# Nanobody design against a Hymenobacter FCP1 homology domain

This site mixes nonpolar side chains with polar and acidic ones, spread across helix, strand and loop. A binder has to follow that uneven surface while paying for the water it strips from polar groups on both sides. The target is an FCP1 homology domain-containing protein from Hymenobacter, possibly just one domain of it. All structures and binding outcomes here are computer predictions from a model of the interface, and none is measured.

Target sequence: MIKLYLDIDGVLLTAKHTQAAVGVDAFVDFVTSQFDCYWLTTHCKGDSATALRYVAQFLEPTTVEKLRKAVQPTNWDTLKTEAIDMRSAFYWLDDRPLPVEVAQLRARGVQSRLLL

Starting nanobody: QVQLQESGGGLVMTGGSLRLSCAVSGRTSSLFLVAWFRQAPGKEREFVSGMFWAVGSTYSADSVKDRFTISRDKTKNTVYLQMNSLKPEDTAVYYCAATSKLIPLGGTGPEQYDYWGQGTQVTVSS

Here is the predicted structure of the unmutated complex.
């Protein structure tokens, strides 16, 4: 199964006026059934609890439960790329990756795996 | 490499129903999302309803979610839009669109879609 690294803001929730993205329930159903999902977000550094508490403020309980069961935590310090298994088949969904993170993907020939 | 062909448009009375069809052909295994958009005269193209191709999960714009249903027939690679309780405000050209890109935020922007049909006219009269 392809790995999918998920941010929250700008991906599951709207960035400026925070609310559930249109179609997020269908999107979560799709990605949790089709990918090996990982949190890659400032709301998750080693543990999913903060990310789940955050999305629970905006998403339906059944969708939060799908995320709880299917999305694994990551641990990273400075750059999200620290947590990505660059040798795997993966995608990364993020609306605002740092320029240095993009450069690291490019240097490894995997920039096309980043989906904005 | 994907072609879309809409059909089923026409004239219908207020309160009536209509089912649009979108025949999807070509390299359909690469699709992530198929959607209906509409464009009324003098307005921008707006999202109506969408479906994640592999799993069949659907979502719709708030303005139509109680009246319109997107569905599909996997055996014919055909996507449908069932429109019930039609109003004059639903008068528009309806477009089928598809993309093979994984899109965050549900894919409600027309710029996010790679493939488009030619459109089918729906006219709702009083």
């Amino acid at each position: 199964m392809i790995k999918l690294y998920l941010d929250i803001d700008g991906v599951l929730l709207t960035a400026k006026h925070t609310q559930a993205a249109v179609g997020v329930d269908a999107f979560v159903d799709f990605v949790t059934s089709q990918f090996d999902c990982y949190w890659l977000t400032t709301h998750c550094k080693g543990d999913s609890a903060t990310a789940l508490r955050y999305v629970a403020q905006f998403l339906e309980p059944t969708t939060v439960e799908k995320l709880r069961k299917a999305v694994q935590p990551t641990n990273w310090d400075t750059l999200k790329t620290e947590a990505i298994d660059m040798r795997s088949a993966f995608y990364w969904l993020d609306d605002r990756p740092l320029p240095v993170e993009v450069a690291q993907l490019r240097a490894r020939g995997v920039q096309s795996r980043l989906l904005l | 490499q994907v072609q879309l062909q809409e059909s089923g448009g026409g004239l219908v009375m207020t309160g009536g129903s209509l089912r649009l069809s979108c025949a999807v052909s070509g390299r359909t295994s690469s699709l992530f999302l198929v959607a209906w958009f509409r464009q009324a005269p003098g307005k921008e193209r707006e999202f109506v309803s969408g479906m994640f191709w592999a799993v069949g999960s659907t979502y719709s714009a708030d303005s139509v979610k109680d009246r319109f249903t997107i569905s599909r027939d996997k055996t014919k690679n055909t996507v449908y839009l069932q429109m019930n309780s039609l109003k004059p405000e639903d008068t528009a050209v309806y477009y089928c669109a598809a993309t093979s890109k994984l899109i965050p935020l549900g894919g409600t922007g027309p710029e996010q879609y790679d493939y488009w049909g030619q459109g089918t006219q729906v006219t709702v009269s009083s």

Numbering is sequential along each chain, with no antibody scheme applied. Mutations are always in the nanobody, and each variant is compared with the parent, the best design up to that point.

## A54Y

Ala54 in CDR2 grazes the target's Phe30 and Gln34. Replacing it with tyrosine brings a large predicted loss, and the parent stays. The model cannot place the variant reliably, perhaps because a ring needs more room than the target helix allows.

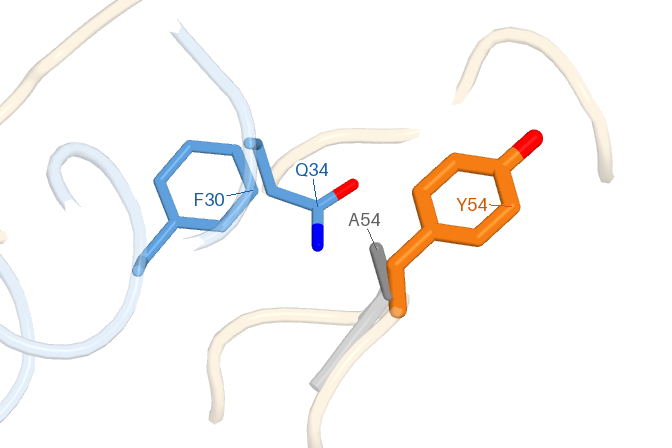
A54Y laid onto the parent's pose near target Phe30 and Gln34, with the old side chain gray, the new one orange and target residues blue. In every panel, a dashed line is a polar contact in that particular model; the text counts only contacts that most of the models share.

## F52Y + P104Y + L105F

Phe52 in CDR2 rests against the target's Ala26, Phe27 and Phe30. In CDR3, Pro104 meets target Val11 and Leu116, and Leu105 meets Val11 and Ala21. With all three mutated, the modelled interaction gets stronger, and this variant becomes the parent.

Tyr52 keeps the same partners. Tyr104 reaches target Val11, Phe27, Leu93 and Leu116 and hydrogen-bonds to the backbone of Leu115 and Leu116. Phe105 lies against target Gly10, Thr14 and Ala21, while the binder's Gly106 gains a backbone-to-backbone hydrogen bond with Val22. The mutations arrive together, so none can take the credit alone.

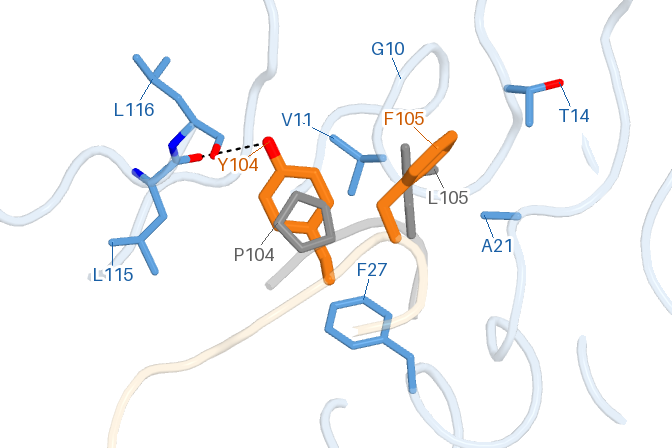
P104Y and L105F with target Gly10, Val11, Thr14, Ala21, Phe27, Leu115 and Leu116.

## S30R

Ser30 in CDR1 has no lasting contact with the target. With arginine there, computed binding is essentially unchanged, so the parent is kept. The longer side chain finds no steady partner either.

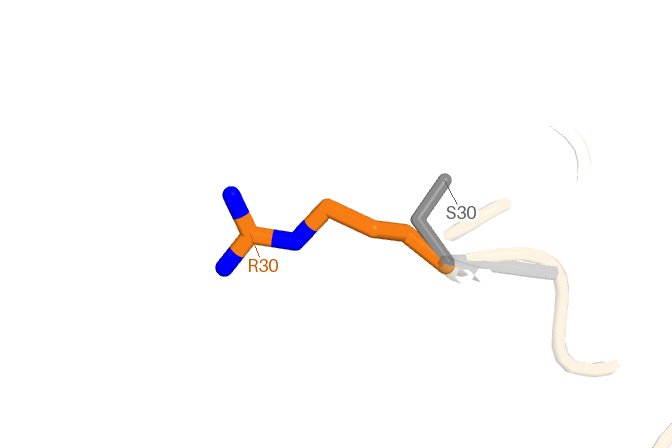
S30R, with no target residue close enough to be drawn.

## A54Y with Tyr52, Tyr104 and Phe105

In this parent, Ala54 sits against the target's Phe30. The tyrosine variant is much less likely to bind, by the model, and is dropped. Again no dependable pose emerges, which suggests that the limit on size persists in the new background.

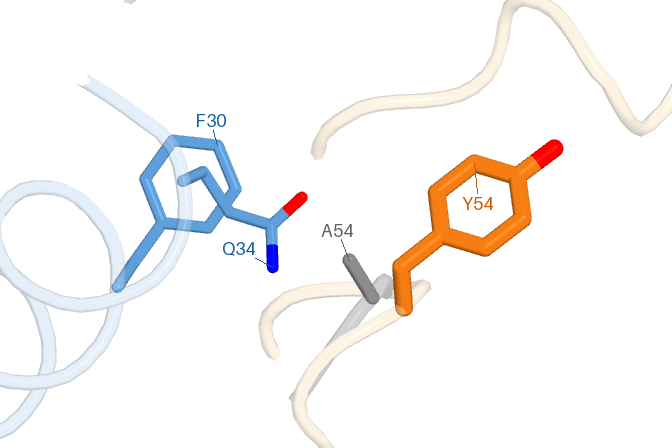
A54Y beside target Phe30 and Gln34.

## L31N

Leu31 in CDR1 makes no steady target contact. Asparagine gives a predicted gain and is carried forward. Asn31 only brushes target Phe30 and Phe35; elsewhere, the binder's Tyr104 gains contact with Leu115 and its Phe32 leaves Phe30. A small shift in how the loops sit may matter more than the asparagine's own contacts.

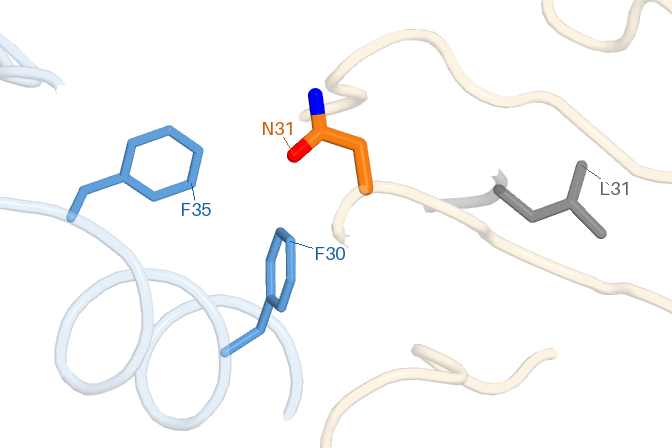
L31N near target Phe30 and Phe35, with the old binder laid onto the new pose.

## S30R with Asn31

The binder's Ser30 now lies just within reach of target Phe30 and Gln34. The arginine variant is expected to be a stronger binder and becomes the parent.

Arg30 lies along target Gln34 and Phe35 and hydrogen-bonds to the Gln34 backbone. The binder's Ala54 also gains Gln34, while Leu102 loses target Phe30. The same mutation was neutral beside Leu31, so Asn31 probably positions CDR1 where a long side chain can reach the target.

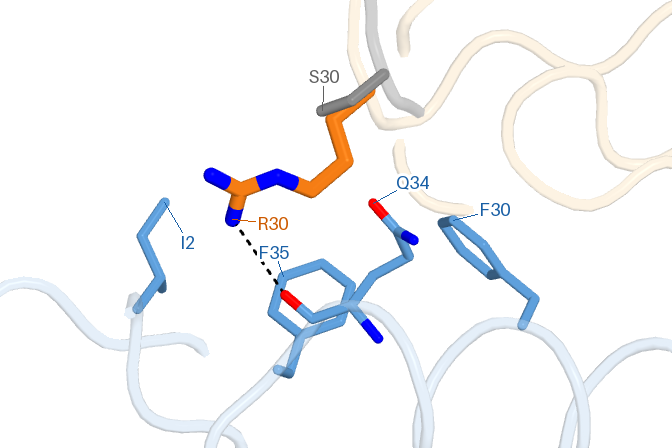
S30R with target Ile2, Phe30, Gln34 and Phe35.

## F105D

Phe105 covers the target's Gly10, Val11, Thr14 and Ala21. With aspartate in its place, computed binding goes up, and the mutation is kept. Asp105 merely skims target Val22, which the binder's Tyr59 now also contacts. These contacts do not explain the gain, but the ring is evidently dispensable in the model.

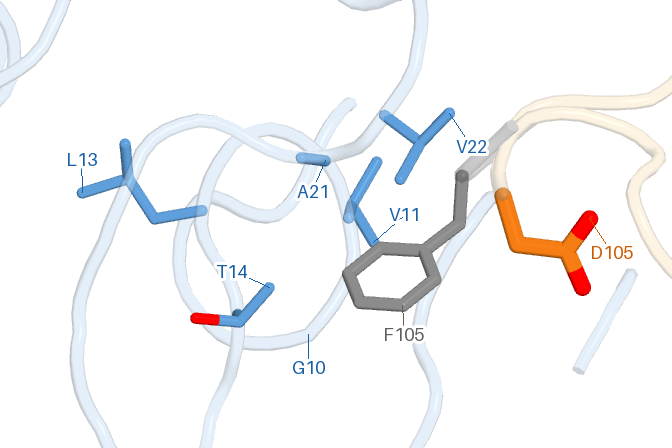
F105D with target Gly10, Val11, Leu13, Thr14, Ala21 and Val22.

## S57T

Ser57 in CDR2 sits against target Ala26 and Asp29 and hydrogen-bonds to the Ala26 backbone. Threonine causes a steep predicted loss, leaving the parent in place. The model finds no trustworthy pose. Since threonine retains a hydroxyl, its extra methyl group may crowd the helix or spoil the hydrogen bond's geometry.

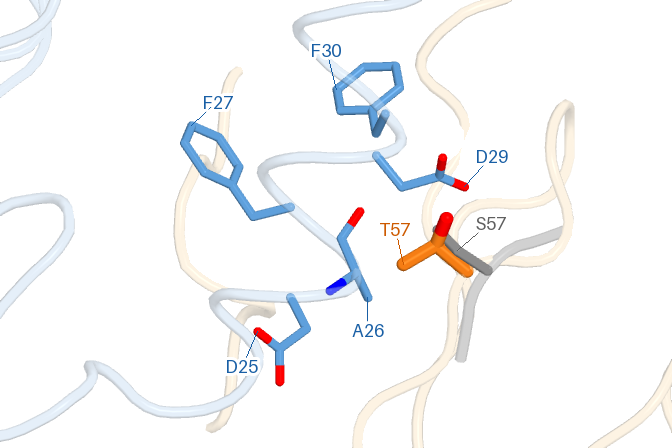
S57T laid onto the parent's pose near target Asp25, Ala26, Phe27, Asp29 and Phe30.

## Y104Q

Tyr104 contacts target Val11, Phe27, Leu93, Leu115 and Leu116, with hydrogen bonds to the backbone of the last two. The modelled interaction gets far weaker with glutamine, so tyrosine stays.

Gln104 holds only Val11 and Leu93, and the hydrogen bonds are gone. The binder's Leu102 regains target Phe30, while Tyr59 loses Val22. A flexible amide apparently cannot replace a ring that both fills nonpolar space and reaches the backbone.

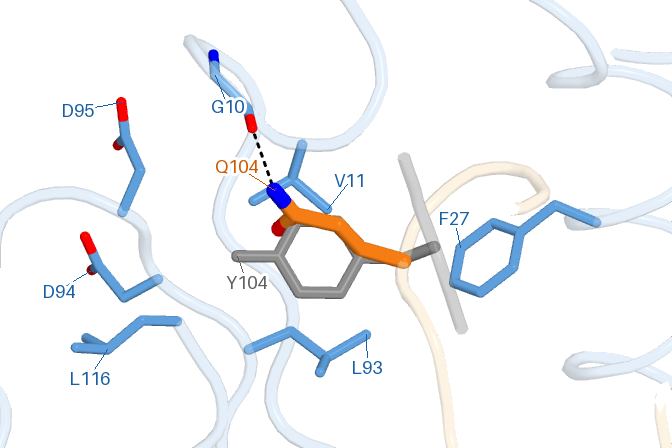
Y104Q with target Gly10, Val11, Phe27, Leu93, Asp94, Asp95 and Leu116.

## Y104R

Here arginine replaces Tyr104, with its nonpolar neighbors and backbone hydrogen bonds. This variant is expected to be a much weaker binder and is set aside. Its placement is uncertain. Arginine has length and hydrogen-bond donors, but it probably fits the tyrosine's space poorly and brings a charge among greasy side chains.

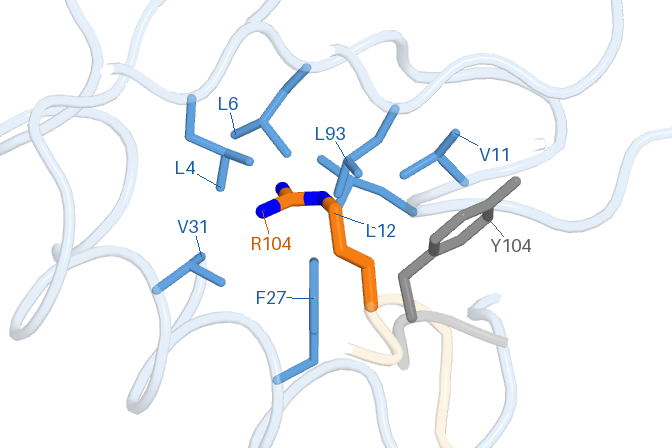
Y104R laid onto the parent's pose among target Leu4, Leu6, Val11, Leu12, Phe27, Val31 and Leu93.

## I103E

Ile103 in CDR3 makes only glancing contact with target Phe27. On changing it to glutamate, computed binding falls sharply, and the parent is retained. No convincing complex forms, and so light a contact hardly explains that. Isoleucine may support the loop between Leu102 and Tyr104, or a charge may be costly here.

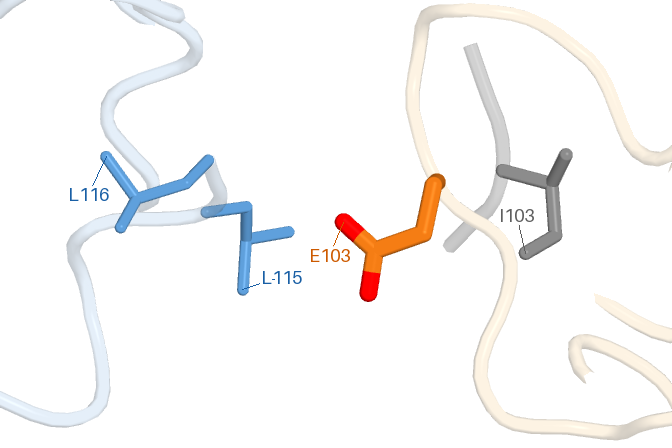
I103E laid onto the parent's pose near target Leu115 and Leu116.

## L102R

Leu102 in CDR3 nestles among the target's Phe35, Tyr91, Leu93 and Leu115. Arginine makes the design far less likely to bind, by the model, and is not kept. The variant has no reliable pose, plausibly because a long, charged side chain cannot replace leucine in this hydrophobic cluster.

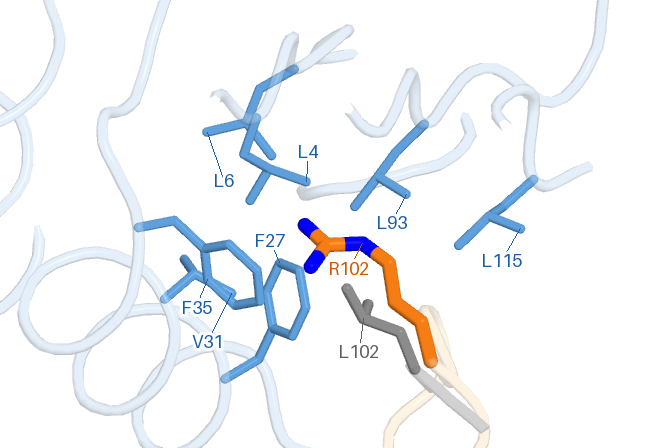
L102R laid onto the parent's pose among target Leu4, Leu6, Phe27, Val31, Phe35, Leu93 and Leu115.

## L102G

Glycine removes the Leu102 side chain from that same cluster. The result is a large predicted loss, so leucine remains. The model again fails to settle on a complex. Together with the arginine result, this suggests that the space needs a nonpolar filling, though glycine may also loosen the loop.

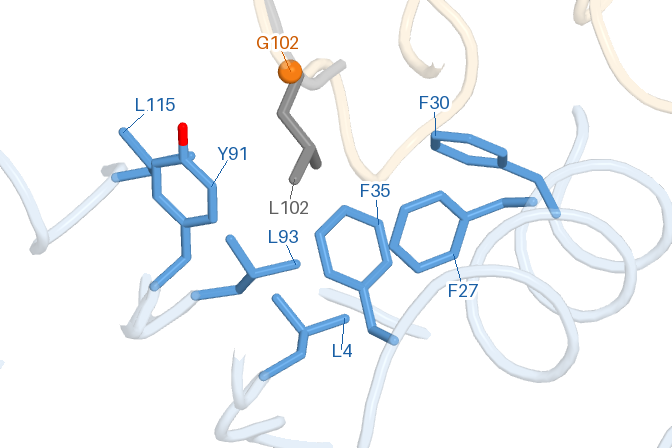
L102G laid onto the parent's pose with target Leu4, Phe27, Phe30, Phe35, Tyr91, Leu93 and Leu115.

## S57D

Aspartate replaces Ser57, which contacts target Asp29 and hydrogen-bonds to the Ala26 backbone. The modelled interaction weakens greatly, and the parent stands. The nanobody adopts a different pose, with Asp57 hydrogen-bonded to the target's Gln104. Repulsion from Asp29 may contribute, but neutral threonine also fares badly, pointing to a need for serine's size and geometry.

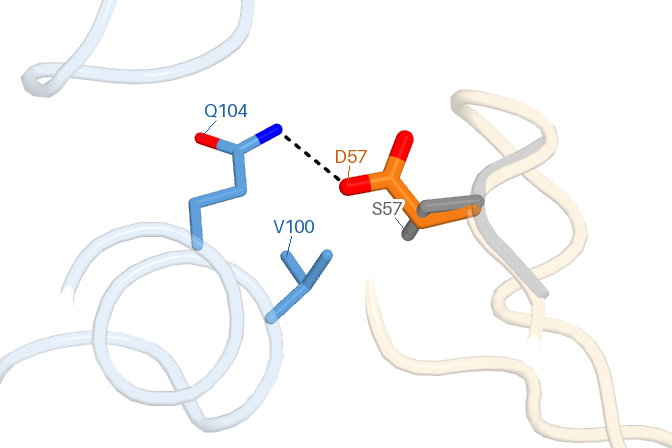
S57D near target Val100 and Gln104, with the old binder laid onto the new pose.

## G106K

Gly106 in CDR3 lightly touches target Val22. With lysine, computed binding goes down heavily, and glycine is kept. The model gives no credible pose. There may be little room for a side chain, or the loop may need a backbone shape that glycine adopts most easily.

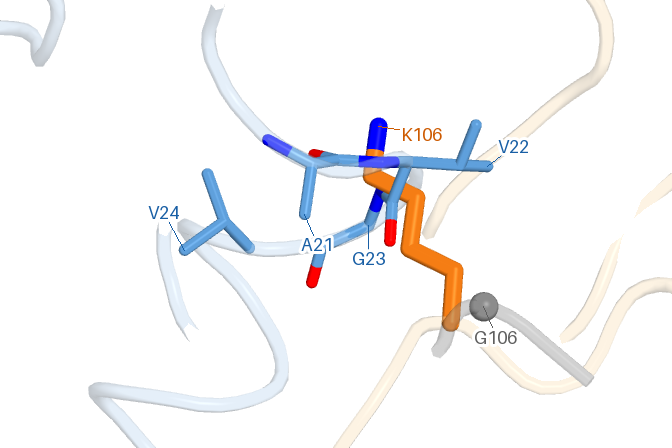
G106K laid onto the parent's pose beside target Ala21, Val22, Gly23 and Val24.

## R30N

Arg30 in this parent rests along target Gln34 and Phe35. Asparagine gives a predicted loss, plain though less severe than the others, and arginine stays. Asn30 just grazes target Phe30 and Gln34. The binder's Asn31 and Leu102 gain target Phe30, but Val55 loses Gln34 and Tyr104 loses Leu115. Like serine, asparagine seems too short to reach Phe35.

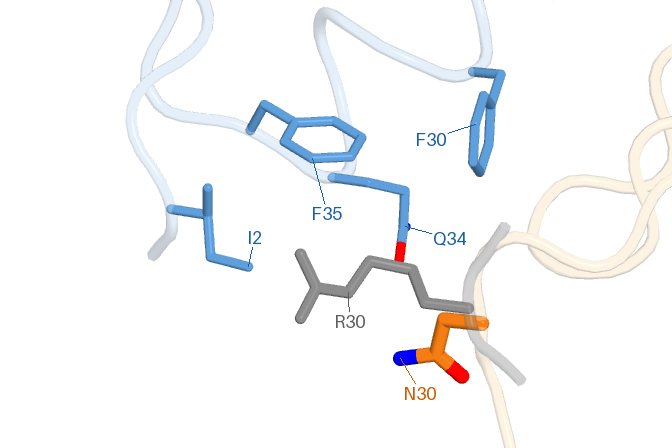
R30N with target Ile2, Phe30, Gln34 and Phe35.

## The resulting design

The best design carries S30R + L31N + F52Y + P104Y + L105D. It is expected to be a far stronger binder than the starting nanobody, and its interface is modelled with confidence.

Final nanobody: QVQLQESGGGLVMTGGSLRLSCAVSGRTSRNFLVAWFRQAPGKEREFVSGMYWAVGSTYSADSVKDRFTISRDKTKNTVYLQMNSLKPEDTAVYYCAATSKLIYDGGTGPEQYDYWGQGTQVTVSS

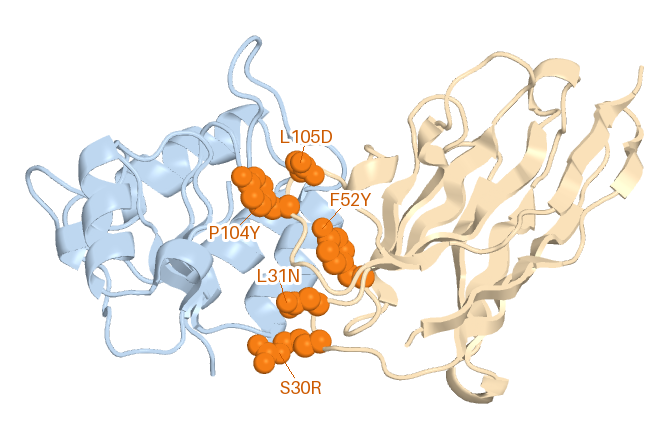
The final complex, with the target pale blue, the binder pale orange and side chains that differ from the start as orange spheres.

## What the predictions favor

In CDR3, the predictions favor a nonpolar side chain such as Leu102 among target Phe35, Tyr91, Leu93 and Leu115. Beside it, Tyr104 combines a ring for target Val11, Phe27 and Leu93 with hydrogen bonding to the Leu115 and Leu116 backbone. Ile103 and Gly106 are best preserved despite their light contacts, while position 105 does better with aspartate than phenylalanine.

CDR2 covers the target from Val22 to Gln34 with Tyr52, Ala54, Val55, Ser57 and Tyr59. The model prefers small residues at 54 and 57, with the serine bonded to the Ala26 backbone. In CDR1, it favors the long Arg30 against target Gln34 and Phe35, a benefit seen only with Asn31 in place.

The predictions argue against charge at binder positions 102 to 104, emptying 102, trading the ring at 104 for an amide, and adding bulk at 54, 57 or 106.